# Designing a minibinder for Babesia prefoldin subunit 2

The target is prefoldin subunit 2 from Babesia.

Target sequence: MDSIEAKREAYKKLEKERVRLLGQMDDLSQESAEHTLVLNTLSTLPDDRRCYRIIGKVAVERTVAEVRPALAAYAEKVNELQKATEEKLNFINQEVAKLTRAFTTPTENA

Starting binder: RSIDLSKYNLPSSGSRREEYEELIEEIAKEIIEAFGVDPNEPLLILTEQYAFIFNKEEIEEILQ

Predicted structure:
Amino acid sequence: MDSIEAKREAYKKLEKERVRLLGQMDDLSQESAEHTLVLNTLSTLPDDRRCYRIIGKVAVERTVAEVRPALAAYAEKVNELQKATEEKLNFINQEVAKLTRAFTTPTENA
Amino acid sequence: RSIDLSKYNLPSSGSRREEYEELIEEIAKEIIEAFGVDPNEPLLILTEQYAFIFNKEEIEEILQ
Repeated sequence: MDSIEAKREAYKKLEKERVRLLGQMDDLSQESAEHTLVLNTLSTLPDDRRCYRIIGKVAVERTVAEVRPALAAYAEKVNELQKATEEKLNFINQEVAKLTRAFTTPTENA
Repeated sequence: RSIDLSKYNLPSSGSRREEYEELIEEIAKEIIEAFGVDPNEPLLILTEQYAFIFNKEEIEEILQ
């Protein structure tokens, strides 16, 4: 496998990973927006208001007071995953830029 | 109190929200009937990753 072909394969792999990470960011953004809507709705309800949680294959009755901390913890977890995914995207973008420069401005004089 | 949902093919953890949408209205109907949900208040159903909120009009459509 020659050097140009190896760089092309590396570029393809990085670009596939970049697309995957962008999709993951979109999914996390949707989840974050949904959790925000739910938390806003819960803030207007009495603590003893009934809601229903699906755990495994069982639906159980809960109260707003019981679910609010769990939703807040999930929202924080989503935020942490967004930050981690952004860091991975930054790394991938840097690696793509290195390969793009290698294709357009070779500096080798051997 | 609880409801057994084993008859539904519930999506696995990490599934996208759209995979729940066809099932969630049927599950909502079962919850409304089993627990006697007040149709004048929003029905709130929570999974591990998503929340589904049904207003009065949506509850009425589910029961039709």

All structures and outcomes here are computed predictions, untested by experiment.

## 1. What does Y8Q/E41N do to the starting binder?

Result: The predicted effect is neutral, so the start remains the parent sequence. Y8 only grazes target K57, and Q8 has no lasting contact. N41 still lies against target R49 but lacks glutamate's salt bridge, suggesting that this charge pair is dispensable, though new contacts at the binder's N-terminus may compensate.

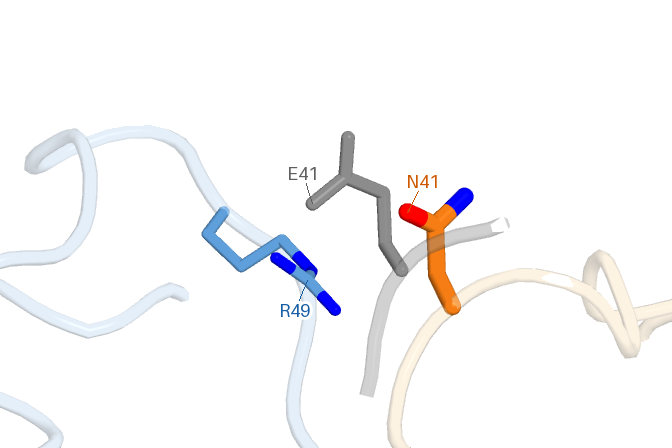
E41N beside target R49, with the old side chain gray, the new one orange and target residues blue. The close-ups each come from a single predicted structure, whose polar contacts are dashed; only those that persist from model to model count as bonds in the text.

## 2. How does I31R/L44T/L46R fare?

Result: A large predicted loss, with no reliable bound structure. In the parent sequence, helix residue I31 rests on target Y52 and A59, while strand residues L44 and L46 hydrogen-bond to the target's backbone and cover target L42, C51, R53 and V67. Polar replacements probably suit this largely hydrophobic surface poorly, though no single one can be blamed.

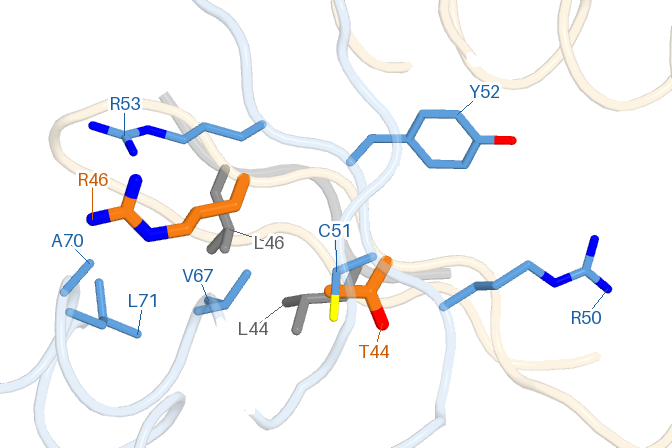
L46R and L44T near target C51, Y52, R53 and V67.

## 3. What happens with I3K/L10N/E48I?

Result: Predicted binding is about the same, and nothing is kept. K3 retains the hydrogen bond to target A59, which needs only backbone atoms. N10 lets go of target K57, while I48 settles against target Y74, so the changes may offset each other.

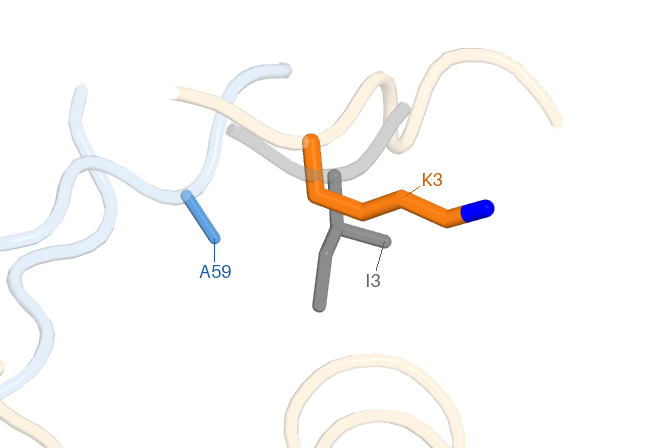
I3K next to target A59.

## 4. Does L44F/E48N/Y50L change the fit?

Result: A predicted gain, making this the parent sequence. F44 keeps its backbone bond to target Y52, and its larger ring reaches beyond target L42 and C51 to T41 and L45. Loop residues N48 and L50 only brush the target. The wider hydrophobic contact may help, but it is not tested alone.

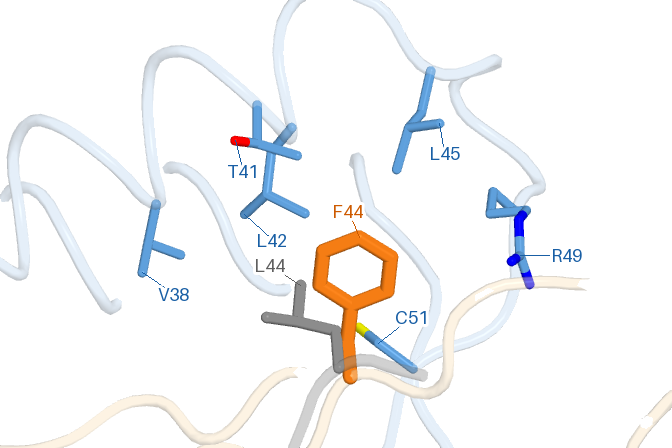
L44F among target T41, L42, L45 and C51.

## 5. What is the effect of R16N/L43W?

Result: The variant scores below the parent sequence and is dropped. Position 16 has no stable target contact either way. On the binder's strand, W43 lies against target Y52 as leucine did, but binder F35 loses target E61. The bulky indole may disturb its neighbors.

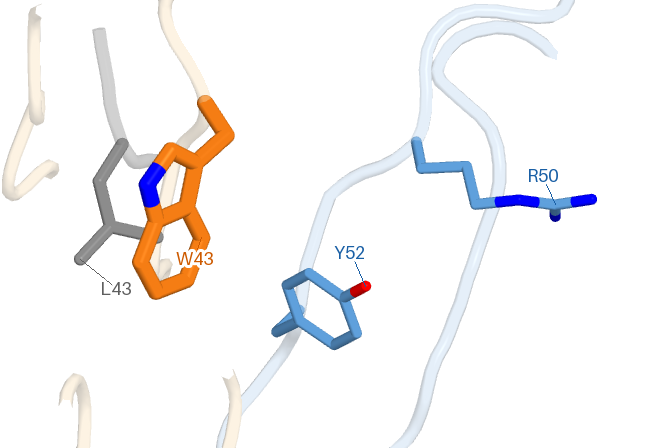
L43W beside target R50 and Y52.

## 6. Where does S15K/F44L/N48D land?

Result: Level with the parent sequence, which stays. Position 15 remains off the interface, and D48 is as marginal as N48. L44 keeps the backbone bond and target C51 but gives up target T41, L42 and L45. That costs nothing overall, casting doubt on the ring as the source of step 4's gain.

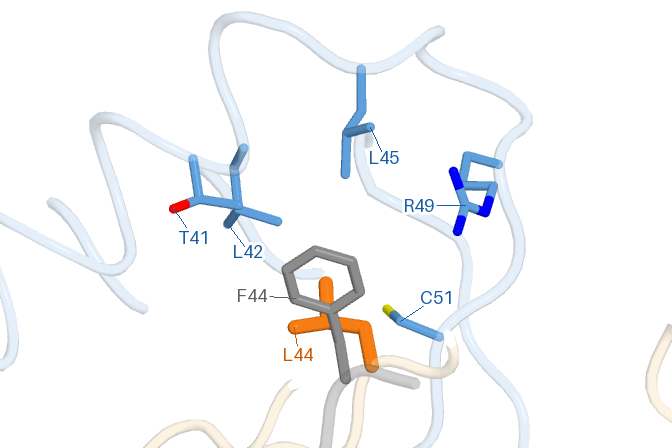
F44L with target T41, L42, L45 and C51.

## 7. What does T47N/A51V bring?

Result: Predicted binding is stronger, and both substitutions carry forward. Loop residue N47 contacts target I54 as threonine did. On the following strand, the larger V51 meets target T41 where alanine met V38, and binder L46 picks up target L42. A closer hydrophobic fit to this target helix may outweigh the losses, including binder R17's salt bridge to target E34.

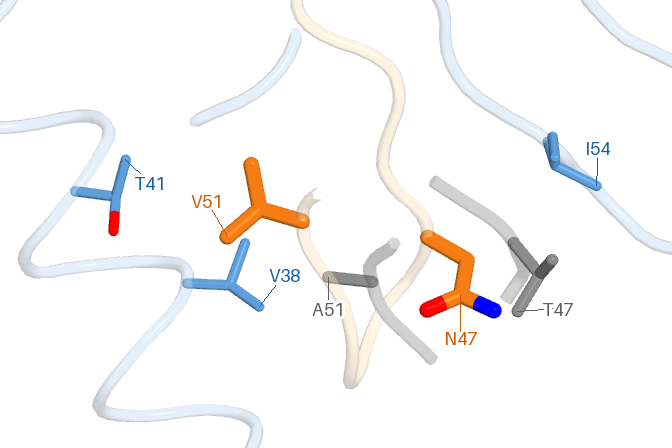
T47N and A51V with target V38, T41 and I54.

## 8. How does L46Y/N47T compare?

Result: The predicted effect is negative, so the pair is set aside. Y46 preserves the backbone bonds to target Y52 and I54, but its side chain trades target L42 and C51 for Y52 and V67. T47 stays on target I54, while binder V51 shifts from target T41 to V38. In this setting, the ring may loosen packing against the helix.

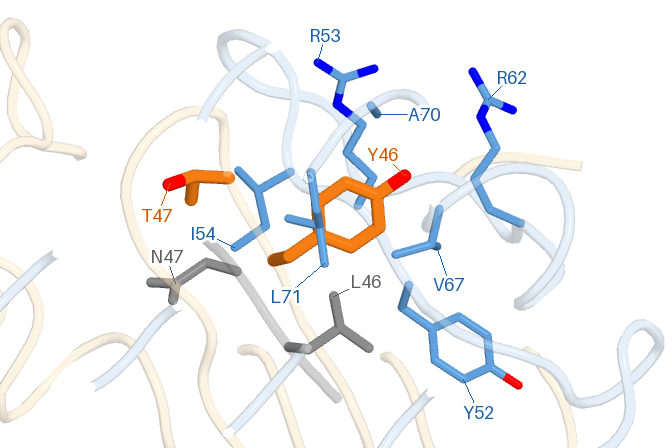
L46Y and N47T near target Y52, R53, I54 and V67.

## 9. What about D4S/S15K/L46Y?

Result: This scores below the parent sequence, which is retained. Position 4 only skims target K57 before and after, and position 15 stays clear. Y46 again misses target L42, and V51 again loses target T41. The binder also loses N48's bond to target H35. The repeated pattern suggests that tyrosine fits poorly with these neighbors.

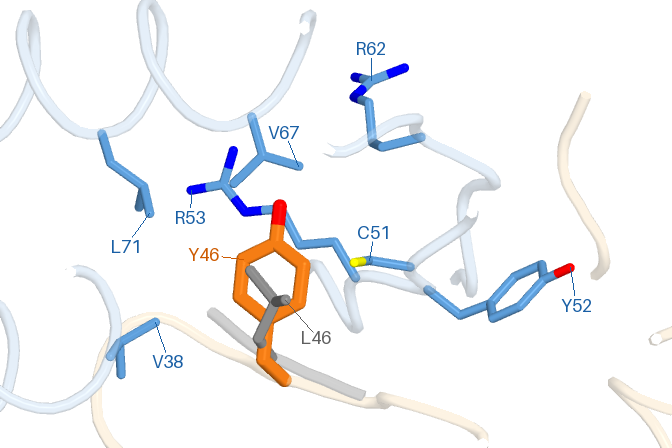
L46Y among target C51, Y52, R53 and V67.

## 10. What follows from F44L/Q49R/L50F?

Result: A predicted gain, and all three enter the parent sequence. L44 matches the ring's current contacts with target L45, R49 and C51, while F50 sits at the fringe. Binder R49 keeps glutamine's contact with target E31 and adds a salt bridge to target E34. A positive charge facing this acidic stretch of helix is a plausible contributor.

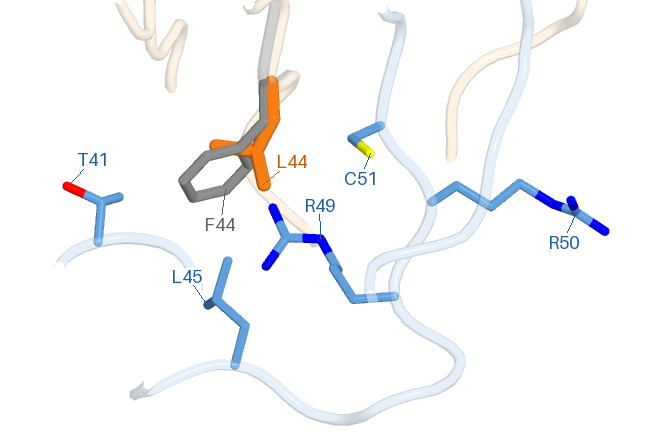
F44L beside target L45, R49 and C51.

## 11. What does L5F/F35R/L43Y do?

Result: Predicted binding is far weaker, and the complex can no longer be modelled with confidence. In the parent sequence, L5 nestles against target I54, K57, V58 and A59, while F35 and L43 both contact target Y52. Larger rings and a new charge may disrupt these hydrophobic clusters, but their effects cannot be separated.

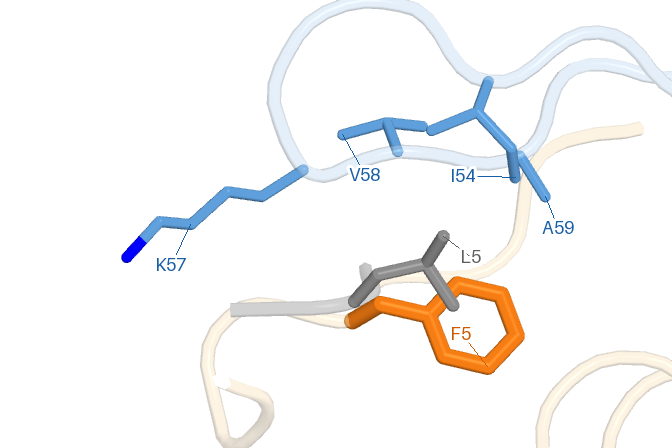
L5F with target I54, K57, V58 and A59.

## 12. How does L10F/F35Y/F50I perform?

Result: A predicted loss, so it is discarded. F10 contacts target I54 and K57 more fully than leucine did, and I50 remains peripheral. On the binder's helix, Y35 holds target Y52 but loses E61. Binder R1 also approaches target R50, and repulsion between these arginines may contribute.

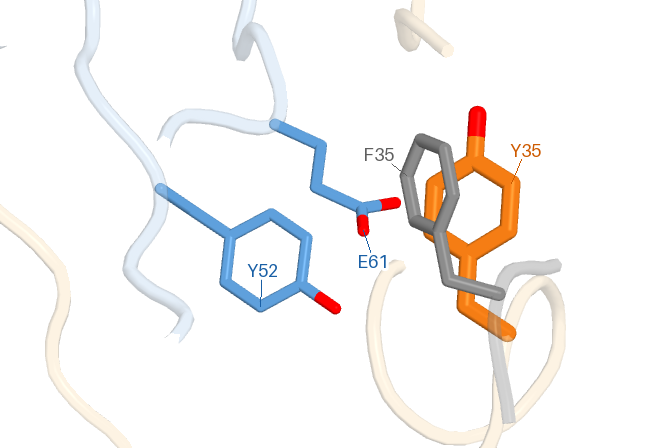
F35Y near target Y52 and E61.

## 13. Does R16Y/F35L/V51L make a difference?

Result: No clear predicted change, and the parent sequence stands. Y16 stays off the target. L35 keeps target Y52 without E61, and L51 keeps target T41 without V38. Leucine seems tolerated at both sites, so losing the E61 contact is unlikely to explain steps 5 and 12 by itself.

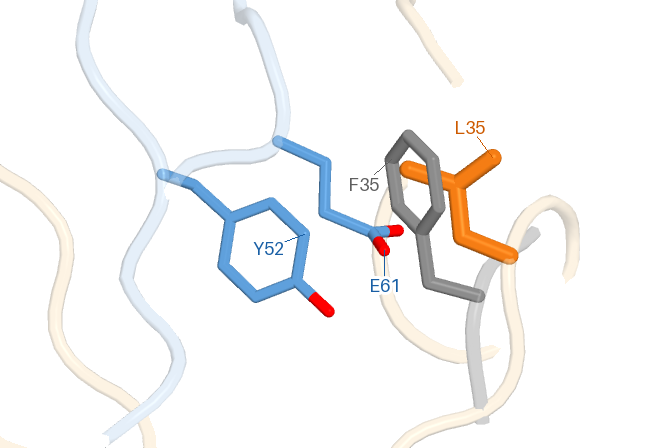
F35L near target Y52 and E61.

## 14. What comes of L10M/L43W/L46V?

Result: The predicted effect is negative, and none is kept. M10 leans on target K57, and W43 adds target R50 to its Y52 contact. The shorter V46 keeps its backbone bonds but exchanges target L42 for V67, while binder L5 loses target I54. Either strand substitution could be responsible, and W43 now appears in a second weaker variant.

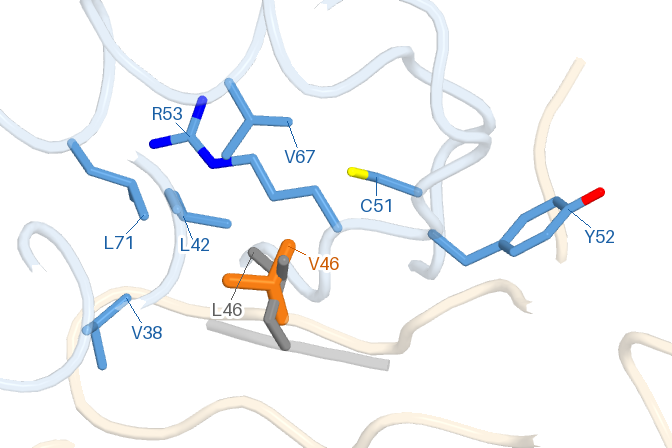
L46V among target L42, C51, R53 and V67.

## 15. How does L5I/N47F/R49K turn out?

Result: It scores far below the parent sequence and is dropped. I5 and F47 touch the same target residues as their predecessors. K49 moves the salt bridge from target E34 to E31, binder N48 loses target H35 and Y74, and binder L46 loses target L42. The loop may be rearranged, but the contacts do not explain so large a loss.

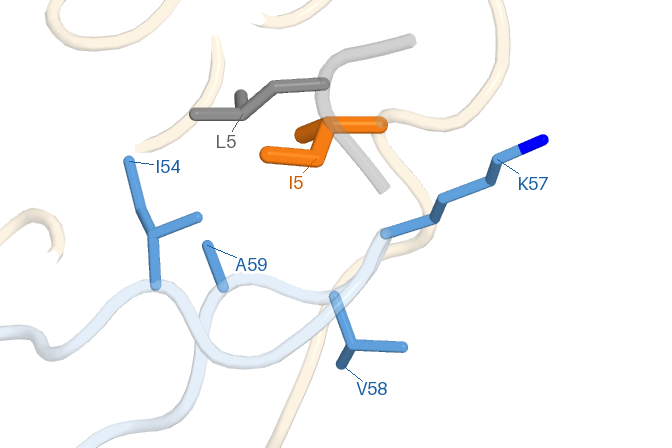
L5I with target I54, K57, V58 and A59.

## 16. What is the effect of L46Y/N47T/I53E?

Result: Predicted binding is stronger, and this becomes the parent sequence. Y46 retains leucine's contacts, including target L42, and adds target V38, Y52 and V67. T47 eases away from target I54, and E53 has no stable contact where isoleucine grazed target T41. L46Y/N47T was a loss in step 8, so E53 or the step 10 substitutions probably change how the pair fits.

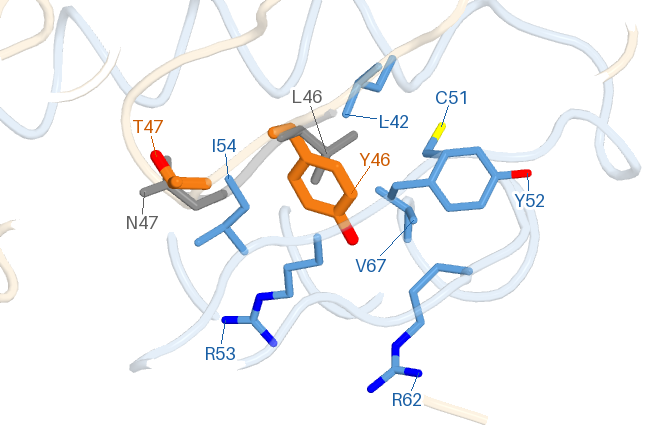
L46Y and N47T with target L42, C51, Y52, I54 and V67.

## 17. What happens with Y46L/N48E?

Result: A predicted loss, leaving the parent sequence unchanged. E48 keeps asparagine's contacts with target H35 and Y74 and adds a salt bridge to target R53. L46 gives up the ring's contacts with target V38, Y52 and R53, and binder V51 loses target L42. The new charge pair apparently cannot make up for the thinner packing, though it may carry its own cost.

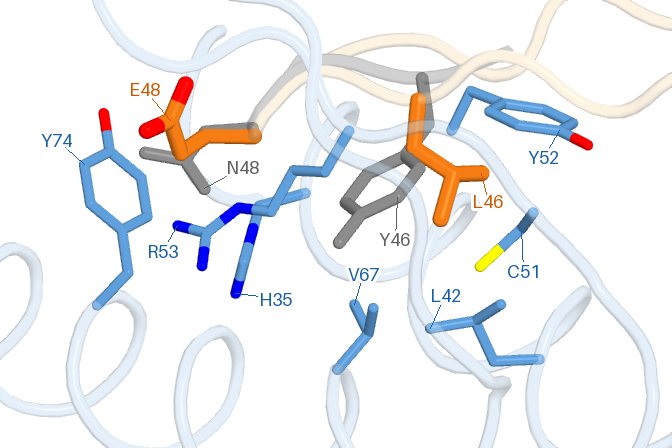
Y46L and N48E among target H35, L42, Y52, R53 and Y74.

## The best design

The step 16 sequence is the best overall, scoring far above the start with a confidently predicted interface. Its net substitutions are L46Y/E48N/Q49R/Y50F/A51V/I53E.

Final binder: RSIDLSKYNLPSSGSRREEYEELIEEIAKEIIEAFGVDPNEPLLIYTNRFVFEFNKEEIEEILQ

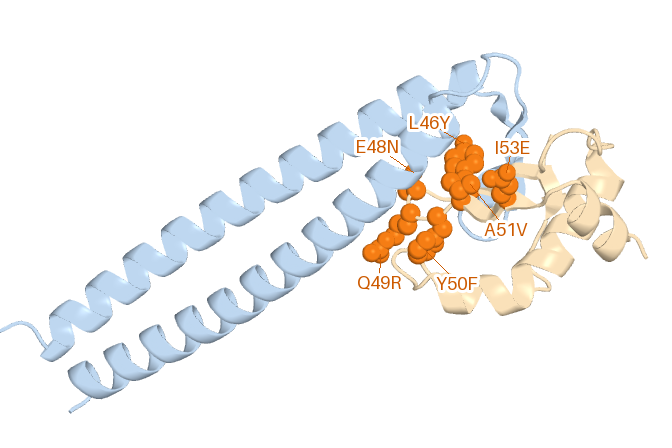
The final complex, with the target pale blue, the binder pale orange and side chains that differ from the start as orange spheres.

## What this target wants from a binder

The predictions favor backbone pairing on both sides of a target hairpin: binder positions 44 and 46 with target Y52 and I54, and positions 3 and 5 with target A59 and K57. Hydrophobic side chains surround these bonds, with binder L5 against target I54 and A59, and binder I31, F35 and L43 around target Y52.

Position 44 accepts leucine or phenylalanine, and position 51 valine or leucine. Position 46 does best when it reaches target L42, which tyrosine manages only in the later background. In the binder's loop, the predictions favor N48 near target H35 and Y74, and R49 facing target E31 and E34.

They disfavor variants that put arginine at binder positions 31, 35 or 46, tryptophan at 43, or another side chain in place of L5. Each was tested alongside other substitutions, so these warnings apply most firmly to the combinations tried.